Researcher: The target is a DUF4440 domain-containing protein from Vibrio.

Target sequence: MTNLDLEKLIIEKELSLLTFEVRHSESALKSLLSSEFLEVGASGDYFGLPEVLNELPIQNNWKCHAQDFEFRKLDENIAQLIFRAHITTRDNVVGAYSRRTSIWRLEVDGWKMVYHQGTKVDKFELKP

Starting nanobody: QVQLQESGGGLVQAGGSLRLSCAAAGRTDEIFAMGWFRQAPGKEREFVGTMLRSDGETYYADSVKGRFIISRDNAKNTVYLQMNSLKPEDTAVYYCAARRRYGNTYWGDGYWGQGTQVTVSS

Modelled complex:
């Protein structure tokens, strides 16, 4: 697999994790998130896979727009994505702007996200 | 500018099998995933499963995992849903859906087919 092929695959996995349907499926989340998964949220929350699985939201108006992906292959089995995101919810329709990073690791059953971090940033122009 | 064409719906007895097809046409280079949703009468549309374009990895709703299998034919830009061990509660209109690489992650913002009826009788 070329680095370009790997970049495309890892971006697709990241995008799938942002979809409503994947975020509401425990089996899908376990396929994409490592058992060692940790997140530092843009608001400073710190949590892992058990919290993600226990907090499966019953909502259908959560939205994320992801753009400006940058890919770094850090090792044969480790990749990093960096991107900008705009996230809106029912309670915050103006939304929040952040720069996000994810570390993906090749595990026995495929590539899984082991780390995600968001950092609040100033508003940026959303691409169509 | 992606058109999705579903086929393969019909009537099947409980315990039986059925295979749905969804062919994609148009600007398919923007699609990162194709998959299936279903809607039973009086219920909200629910996720069934999806497949990623790059490596064909699949993700399923918990209610169908182990019974339903998504596969593809890349030469035809077609994904399939093999439904096994069907139960009356699987009765629904099944929709093919495709997700765009750019755009909103909300499930209603992708491309959708017209739907195909699957009826599972006792």
């Amino acid at each position: 697999m070329t680095n370009l092929d790997l970049e495309k695959l890892i971006i697709e996995k990241e995008l799938s994790l942002l979809t409503f349907e994947v975020r509401h499926s425990e089996s899908a989340l376990k396929s994409l998130l490592s058992s060692e998964f940790l997140e530092v949220g843009a608001s400073g929350d710190y949590f892992g896979l058990p919290e993600v699985l226990n907090e499966l939201p019953i909502q259908n108006n959560w939205k994320c727009h992801a753009q400006d992906f940058e890919f770094r292959k850090l090792d044969e089995n480790i990749a990093q994505l960096i991107f900008r995101a705009h996230i809106t919810t029912r309670d915050n329709v103006v939304g929040a702007y952040s720069r996000r990073t994810s570390i993906w690791r090749l595990e026995v059953d495929g590539w899984k996200m082991v780390y995600h971090q968001g950092t609040k940033v100033d508003k940026f122009e959303l691409k169509p | 500018q992606v058109q999705l064409q579903e086929s393969g719906g019909g009537l099947v007895q409980a315990g039986g099998s059925l295979r749905l097809s969804c062919a994609a046409a148009g600007r398919t280079d923007e699609i990162f995933a194709m998959g299936w949703f279903r809607q039973a009468p009086g219920k909200e549309r629910e996720f069934v499963g999806t497949m990623l374009r790059s490596d064909g990895e699949t993700y399923y709703a918990d209610s169908v995992k182990g019974r339903f299998i998504i596969s593809r034919d890349n030469a035809k830009n077609t994904v399939y849903l093999q439904m096994n061990s069907l139960k009356p509660e699987d009765t629904a209109v099944y929709y093919c859906a495709a997700r765009r690489r750019y755009g909103n992650t909300y499930w209603g913002d992708g491309y959708w087919g017209q739907g195909t009826q699957v009826t599972v009788s006792s």

Modeller: All structures and binding outcomes discussed here are computed predictions, not measurements.

Researcher: Numbering each chain sequentially, the first step changes the binder's F to W at position 32 in CDR1 and N to H at position 104 in CDR3. What happens?

Modeller: Predicted binding is weaker, so the starting design remains our reference. W32 lies against target E12, L15 and S16, just as F32 does. H104 gives up packing against target K63 and only grazes H65. Either substitution could be responsible.

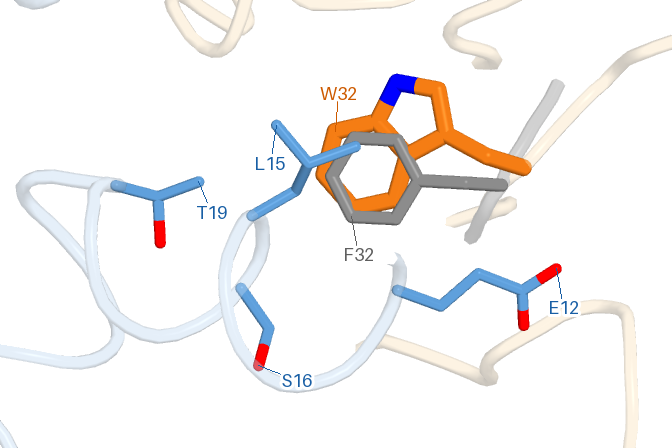
F to W at position 32, with the old side chain gray, the new one orange, and target E12, L15, S16 and T19 blue. Here and below, any dashes link polar atoms that lie close in one sampled model; only those that persist from model to model count as bonds in the text.

Researcher: What about Y to S at position 59 in CDR2, with R to Y at 101, T to G at 105 and Y to W at 106 in CDR3?

Modeller: Predicted affinity is far lower, and no reliable complex emerges. In the reference, binder Y59 hydrogen-bonds to target K13 and covers A28, S31 and L32, while binder T105 rests on target L18 and C64. Trimming both may remove support from two loops at once.

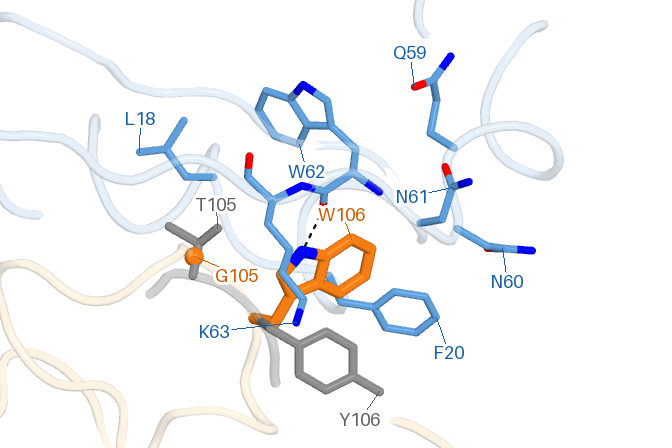
Y to W at position 106 and T to G at 105, near target L18, F20, W62 and K63.

Researcher: And L to V at position 52 with D to N at 55, both in CDR2?

Modeller: That is a much poorer predicted binder, with an uncertain placement. Valine has less reach than L52, which meets target E12 and K13, and neutral asparagine cannot keep D55's salt bridge to target K13. Both losses may matter.

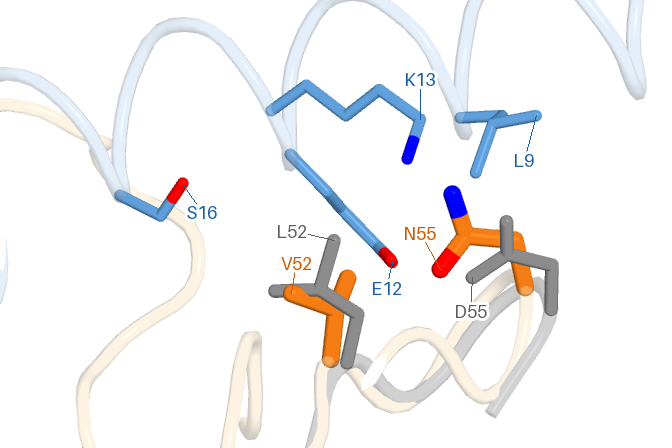
L to V at position 52 and D to N at 55, overlaid on the reference pose beside target L9, E12, K13 and S16.

Researcher: Suppose we combine L to R at position 52, S to Q at 54, T to K at 105 and Y to N at 106?

Modeller: Together they are predicted to weaken binding greatly, leaving no dependable pose. Binder S54 originally hydrogen-bonds to target E12, and binder T105 to the backbone of target L18 and C64. Longer side chains may not fit those arrangements.

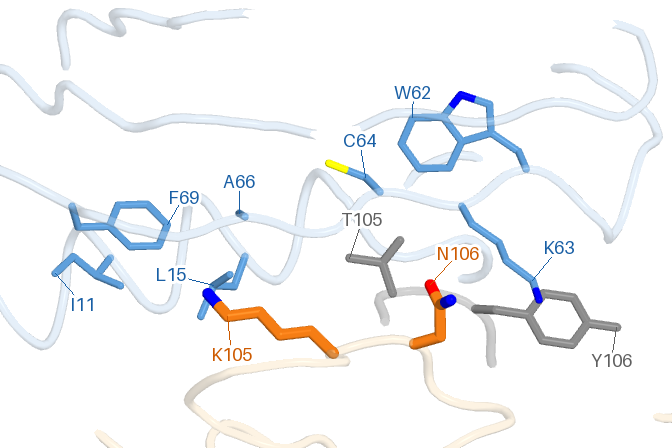
T to K at position 105 and Y to N at 106, overlaid on the reference pose near target L15, W62, K63 and C64.

Researcher: How does R to Y at position 53 in CDR2 fare, with Y to W at 106?

Modeller: Predicted binding is much weaker. Binder position 53 loses its backbone hydrogen bond to target E12. W106 leaves the tyrosine's place on target N61 and K63 and merely brushes T19 and E21, so the larger ring appears to find little in exchange.

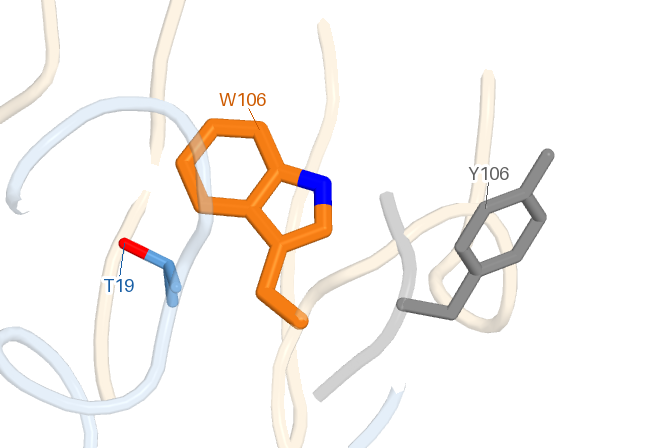
Y to W at position 106 near target T19, with the old binder overlaid on the new pose.

Researcher: What does T to V at position 105 do?

Modeller: It is predicted to strengthen binding, and this design becomes the reference. Valine replaces threonine's hydroxyl with a methyl group, giving up side-chain hydrogen bonds to the backbone of target L18 and C64. It keeps the backbone-to-backbone bond with C64 and sits against L15 and L18, suggesting that these target leucines prefer a nonpolar neighbour. In this model, binder Y106 lies against target T19, F20, R23 and W62, with a backbone bond to F20.

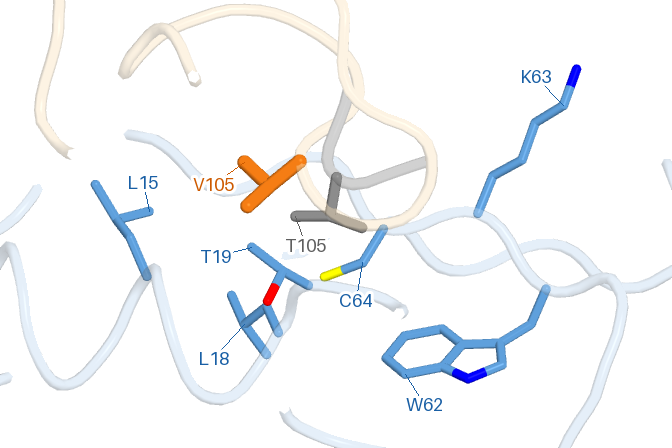
T to V at position 105, among target L15, L18, T19 and C64.

Researcher: From there, what about F to Y at position 32, L to F at 52, D to E at 55 and Y to V at 102 in CDR3?

Modeller: The set is predicted to be strongly deleterious. E55 keeps the negative charge but loses the salt bridge to target K13, lying against M1 and L9, so length may matter as well as charge. Y32 loses target S16, F52 trades target K13 for E12 and S16, and V102 drops a faint contact with target P128.

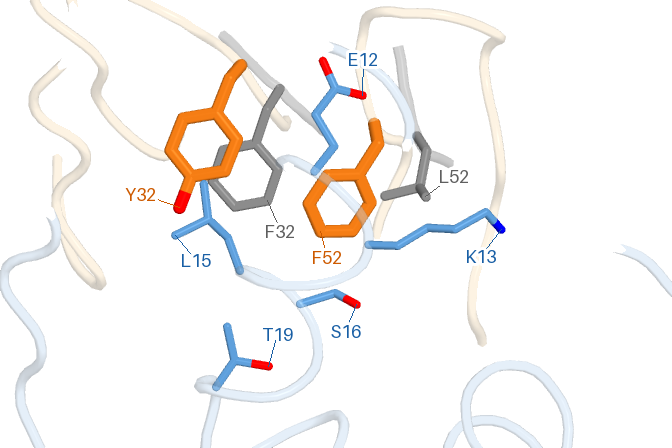
L to F at position 52 and F to Y at 32, beside target E12, K13, L15 and S16.

Researcher: And F to Y at position 32, Y to K at 59, G to D at 103 and Y to D at 106?

Modeller: Predicted affinity is far lower, and the binder cannot be placed with confidence. The rings of binder Y59 and Y106 each cover a patch of target, and charged replacements probably sacrifice that packing. Binder G103, in CDR3, only skims target C64 and H65 beforehand.

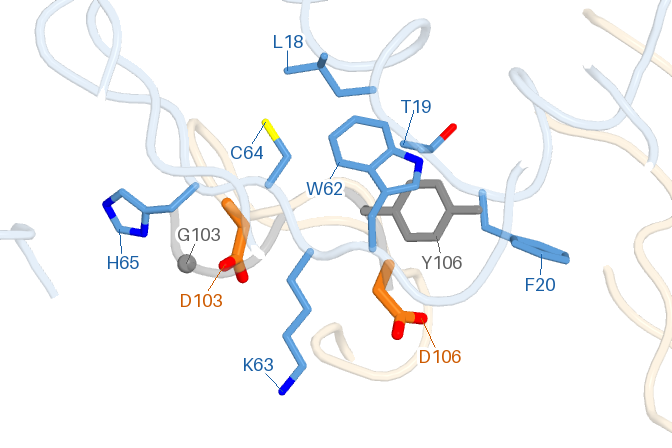
Y to D at position 106 and G to D at 103, overlaid on the reference pose near target T19, F20, W62 and H65.

Researcher: What follows from D to Y at position 55 and R to N at 101?

Modeller: A much poorer predicted binder. Y55 touches target M1 and L9 but cannot form the K13 salt bridge, and the shorter N101 hardly reaches target L15, where the arginine packs. The binder shifts, and a new backbone bond from its G103 to target A66 apparently does not compensate.

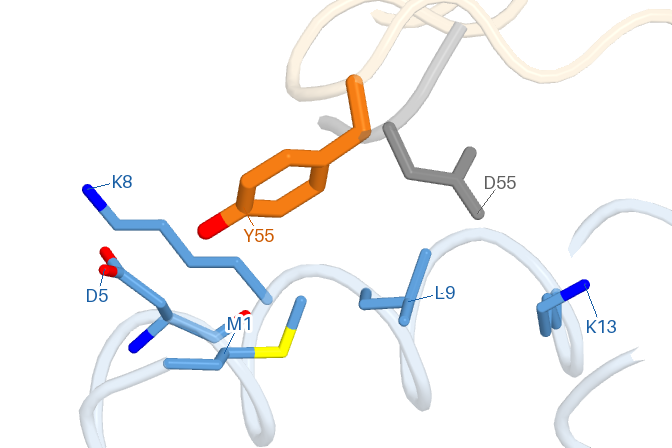
D to Y at position 55, with target M1, D5, K8, L9 and K13.

Researcher: Take F to I at position 32, with R to K at 99, V to E at 105 and Y to L at 106 in CDR3. What is the outcome?

Modeller: Binding is predicted to weaken sharply, with no trustworthy pose. Glutamate would bring a charge to where V105 meets target L15 and L18. Lysine stays positive but may not reproduce R99's salt bridge to target E21, and positions 32 and 106 both lose rings. These effects cannot be separated.

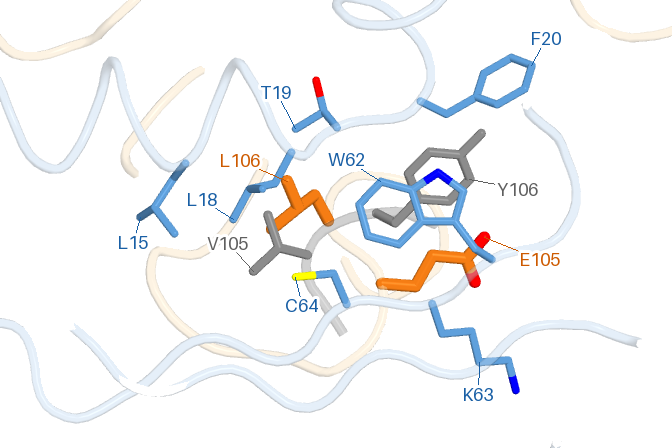
Y to L at position 106 and V to E at 105, overlaid on the reference pose by target L15, L18, F20 and W62.

Researcher: What if F to I at position 32 is paired with L to F at 52?

Modeller: Predicted binding is again far weaker, and the geometry is unresolved. Branched isoleucine may fit poorly where F32 lies across target E12, L15 and S16, or a ring at position 52 may crowd the area by target K13.

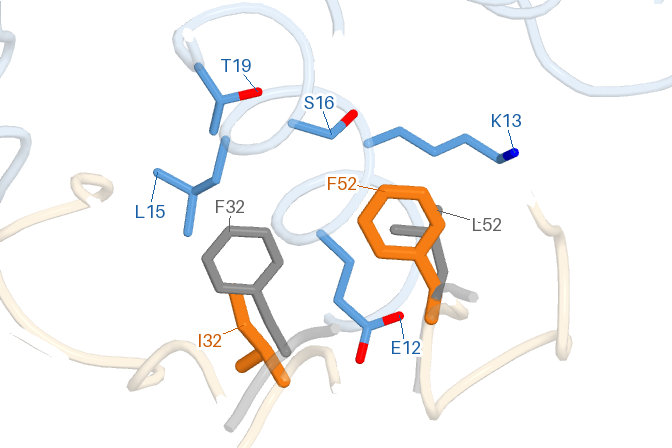
F to I at position 32 and L to F at 52, near target E12, K13, L15 and S16.

Researcher: How about G to A at position 103 and Y to F at 106?

Modeller: Predicted affinity is much lower. A103 has no persistent contact, and F106 loses the tyrosine's packing and backbone bond at target F20, only grazing K63. Glycine allows backbone shapes that alanine disfavors, so the loop may rearrange, though the missing hydroxyl could also contribute.

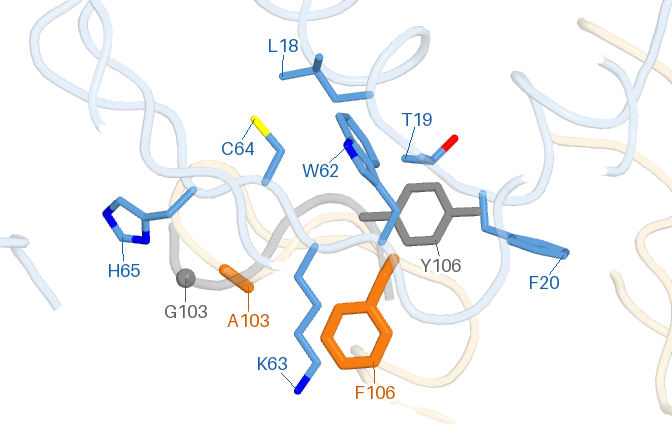
Y to F at position 106 and G to A at 103, near target F20, W62, K63 and H65.

Researcher: And G to N at position 108 in CDR3?

Modeller: It is predicted to be highly deleterious here, and no credible pose remains. Binder G108 has no stable target contact, so contacts do not explain this. The loop's present shape may depend on glycine.

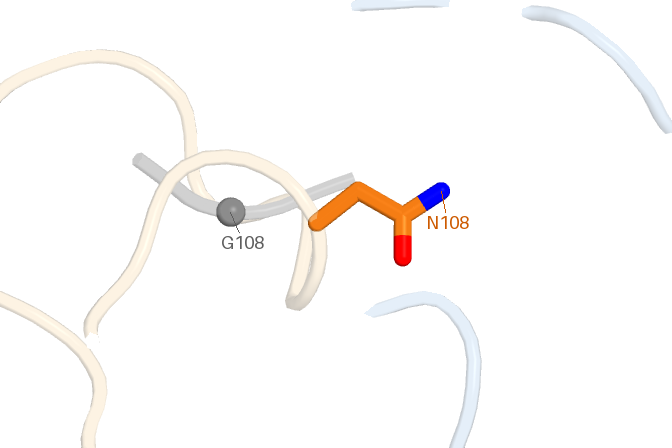
G to N at position 108, overlaid on the reference pose, with no target residue near enough to draw.

Researcher: What about A to M at position 33 in CDR1 and S to L at 54?

Modeller: This is a better predicted binder and becomes the reference. Where alanine makes no lasting contact, M33 reaches target S16, T19 and E21. L54 gives up serine's side-chain hydrogen bond to target E12 but keeps the backbone one, and rests against K8, L9 and E12. Added packing from either or both plausibly outweighs the lost salt bridge between binder E57 and target K13.

CDR3 also sits differently. Binder Y106 now occupies target L15 and L18, with a backbone bond to A66, and binder V105 meets target Q67.

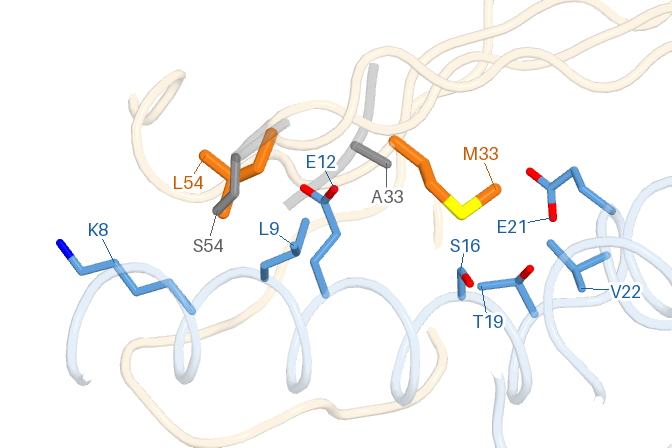
S to L at position 54 and A to M at 33, with target K8, L9, E12, S16, T19 and E21.

Researcher: The next step is all in CDR3: R to F at position 101, Y to F at 106, W to I at 107 and G to N at 108. How does it compare?

Modeller: Predicted affinity is higher, and all four pass into the reference. F101 extends the arginine's contact with target L15 to I11 and F69, a hydrophobic patch suited to a ring. F106 keeps the tyrosine's contacts and adds packing against target T19, C64 and A66. I107 retains target H65 but releases L126, K127 and P128, while N108 settles against target K63.

No single substitution can take the credit. Both F106 and N108 appear in earlier, much poorer predicted binders, so their effects probably depend on their neighbours and the loop's placement.

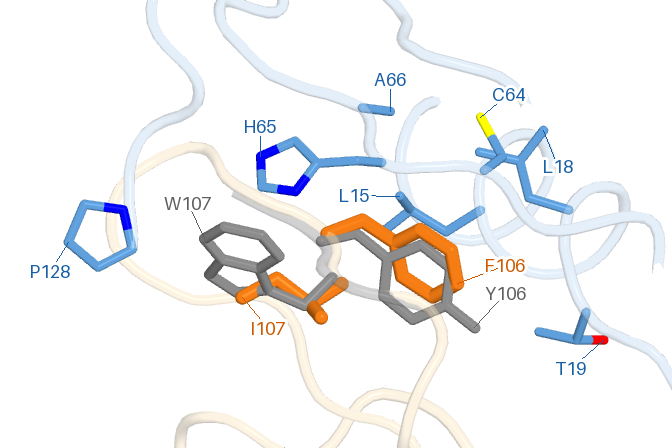
Y to F at position 106 and W to I at 107, with target L15, L18, H65, A66 and P128.

Researcher: What does F to M at position 101 do?

Modeller: It is predicted to weaken binding. M101 touches the same target residues, I11, L15 and F69, so the contacts alone give no reason. A flat, rigid ring may fill the patch better than a flexible chain.

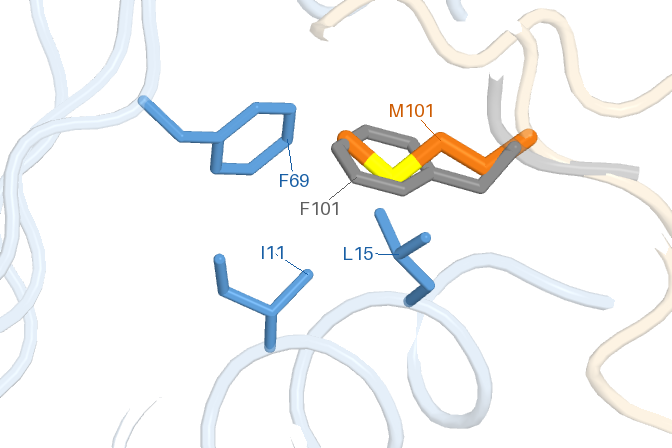
F to M at position 101, against target I11, L15 and F69.

Researcher: And R to V at position 53, D to Y at 55, and F to D at both 101 and 106?

Modeller: Predicted binding is far weaker. Both aspartates leave the target's hydrophobic surface, probably because burying charge there is costly: D101 has no regular partner, and D106 just brushes target F20 and N61. The binder shifts, and positions 53 and 55 lose their backbone bonds to target E12, along with the salt bridge to K13.

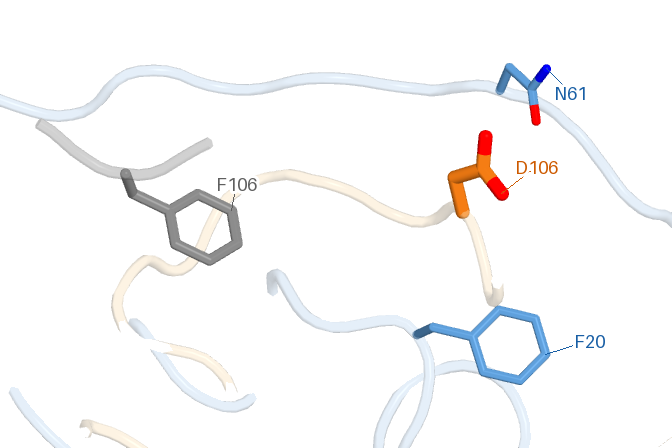
F to D at position 106 near target F20 and N61, with the old binder overlaid on the new pose.

Researcher: Which design is best overall?

Modeller: The one carrying M33, L54, F101, V105, F106, I107 and N108. Its predicted binding is far stronger than the starting nanobody's, and its interface is modelled with confidence.

Final sequence: QVQLQESGGGLVQAGGSLRLSCAAAGRTDEIFMMGWFRQAPGKEREFVGTMLRLDGETYYADSVKGRFIISRDNAKNTVYLQMNSLKPEDTAVYYCAARRFYGNVFINDGYWGQGTQVTVSS

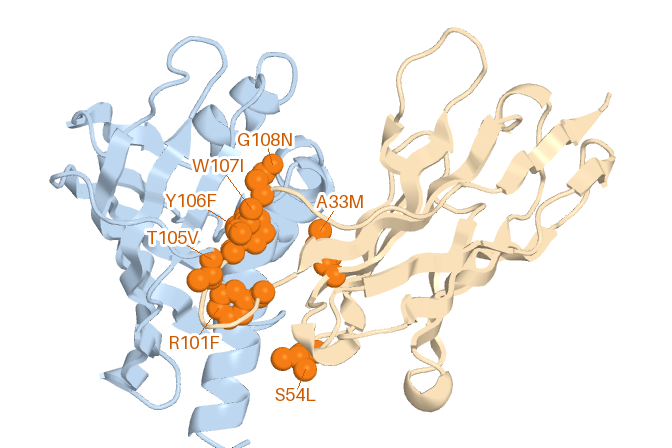
The whole final complex, with the target pale blue, the binder pale orange and side chains that differ from the start as orange spheres.

Researcher: So what does this target want from a binder?

Modeller: The predictions favor nonpolar CDR3 side chains over target I11, L15, L18 and F69, supplied here by rings at binder positions 101 and 106. Backbone bonds from binder N104 and F106 to target D68 and A66 hold that loop alongside. Valine is preferred to threonine at 105, although that comparison comes from an earlier loop placement.

Along the target helix from K8 to E21, they favor packing by binder F32, M33, L52 and L54, CDR2 backbone bonds to target E12, and two charge pairs: binder D55 with target K13, and binder R99 with target E21. Framework F37 and F47 also meet target E21, and binder Y59 covers target V22, A28, S31 and L32.

They disfavor designs that put acidic residues at 101, 105 or 106, or replace F32, L52, D55 or Y59, though those lessons come from combined substitutions. Changes to CDR3 glycines need judging in context, since a residue predicted to be harmful in one design can be accommodated in another.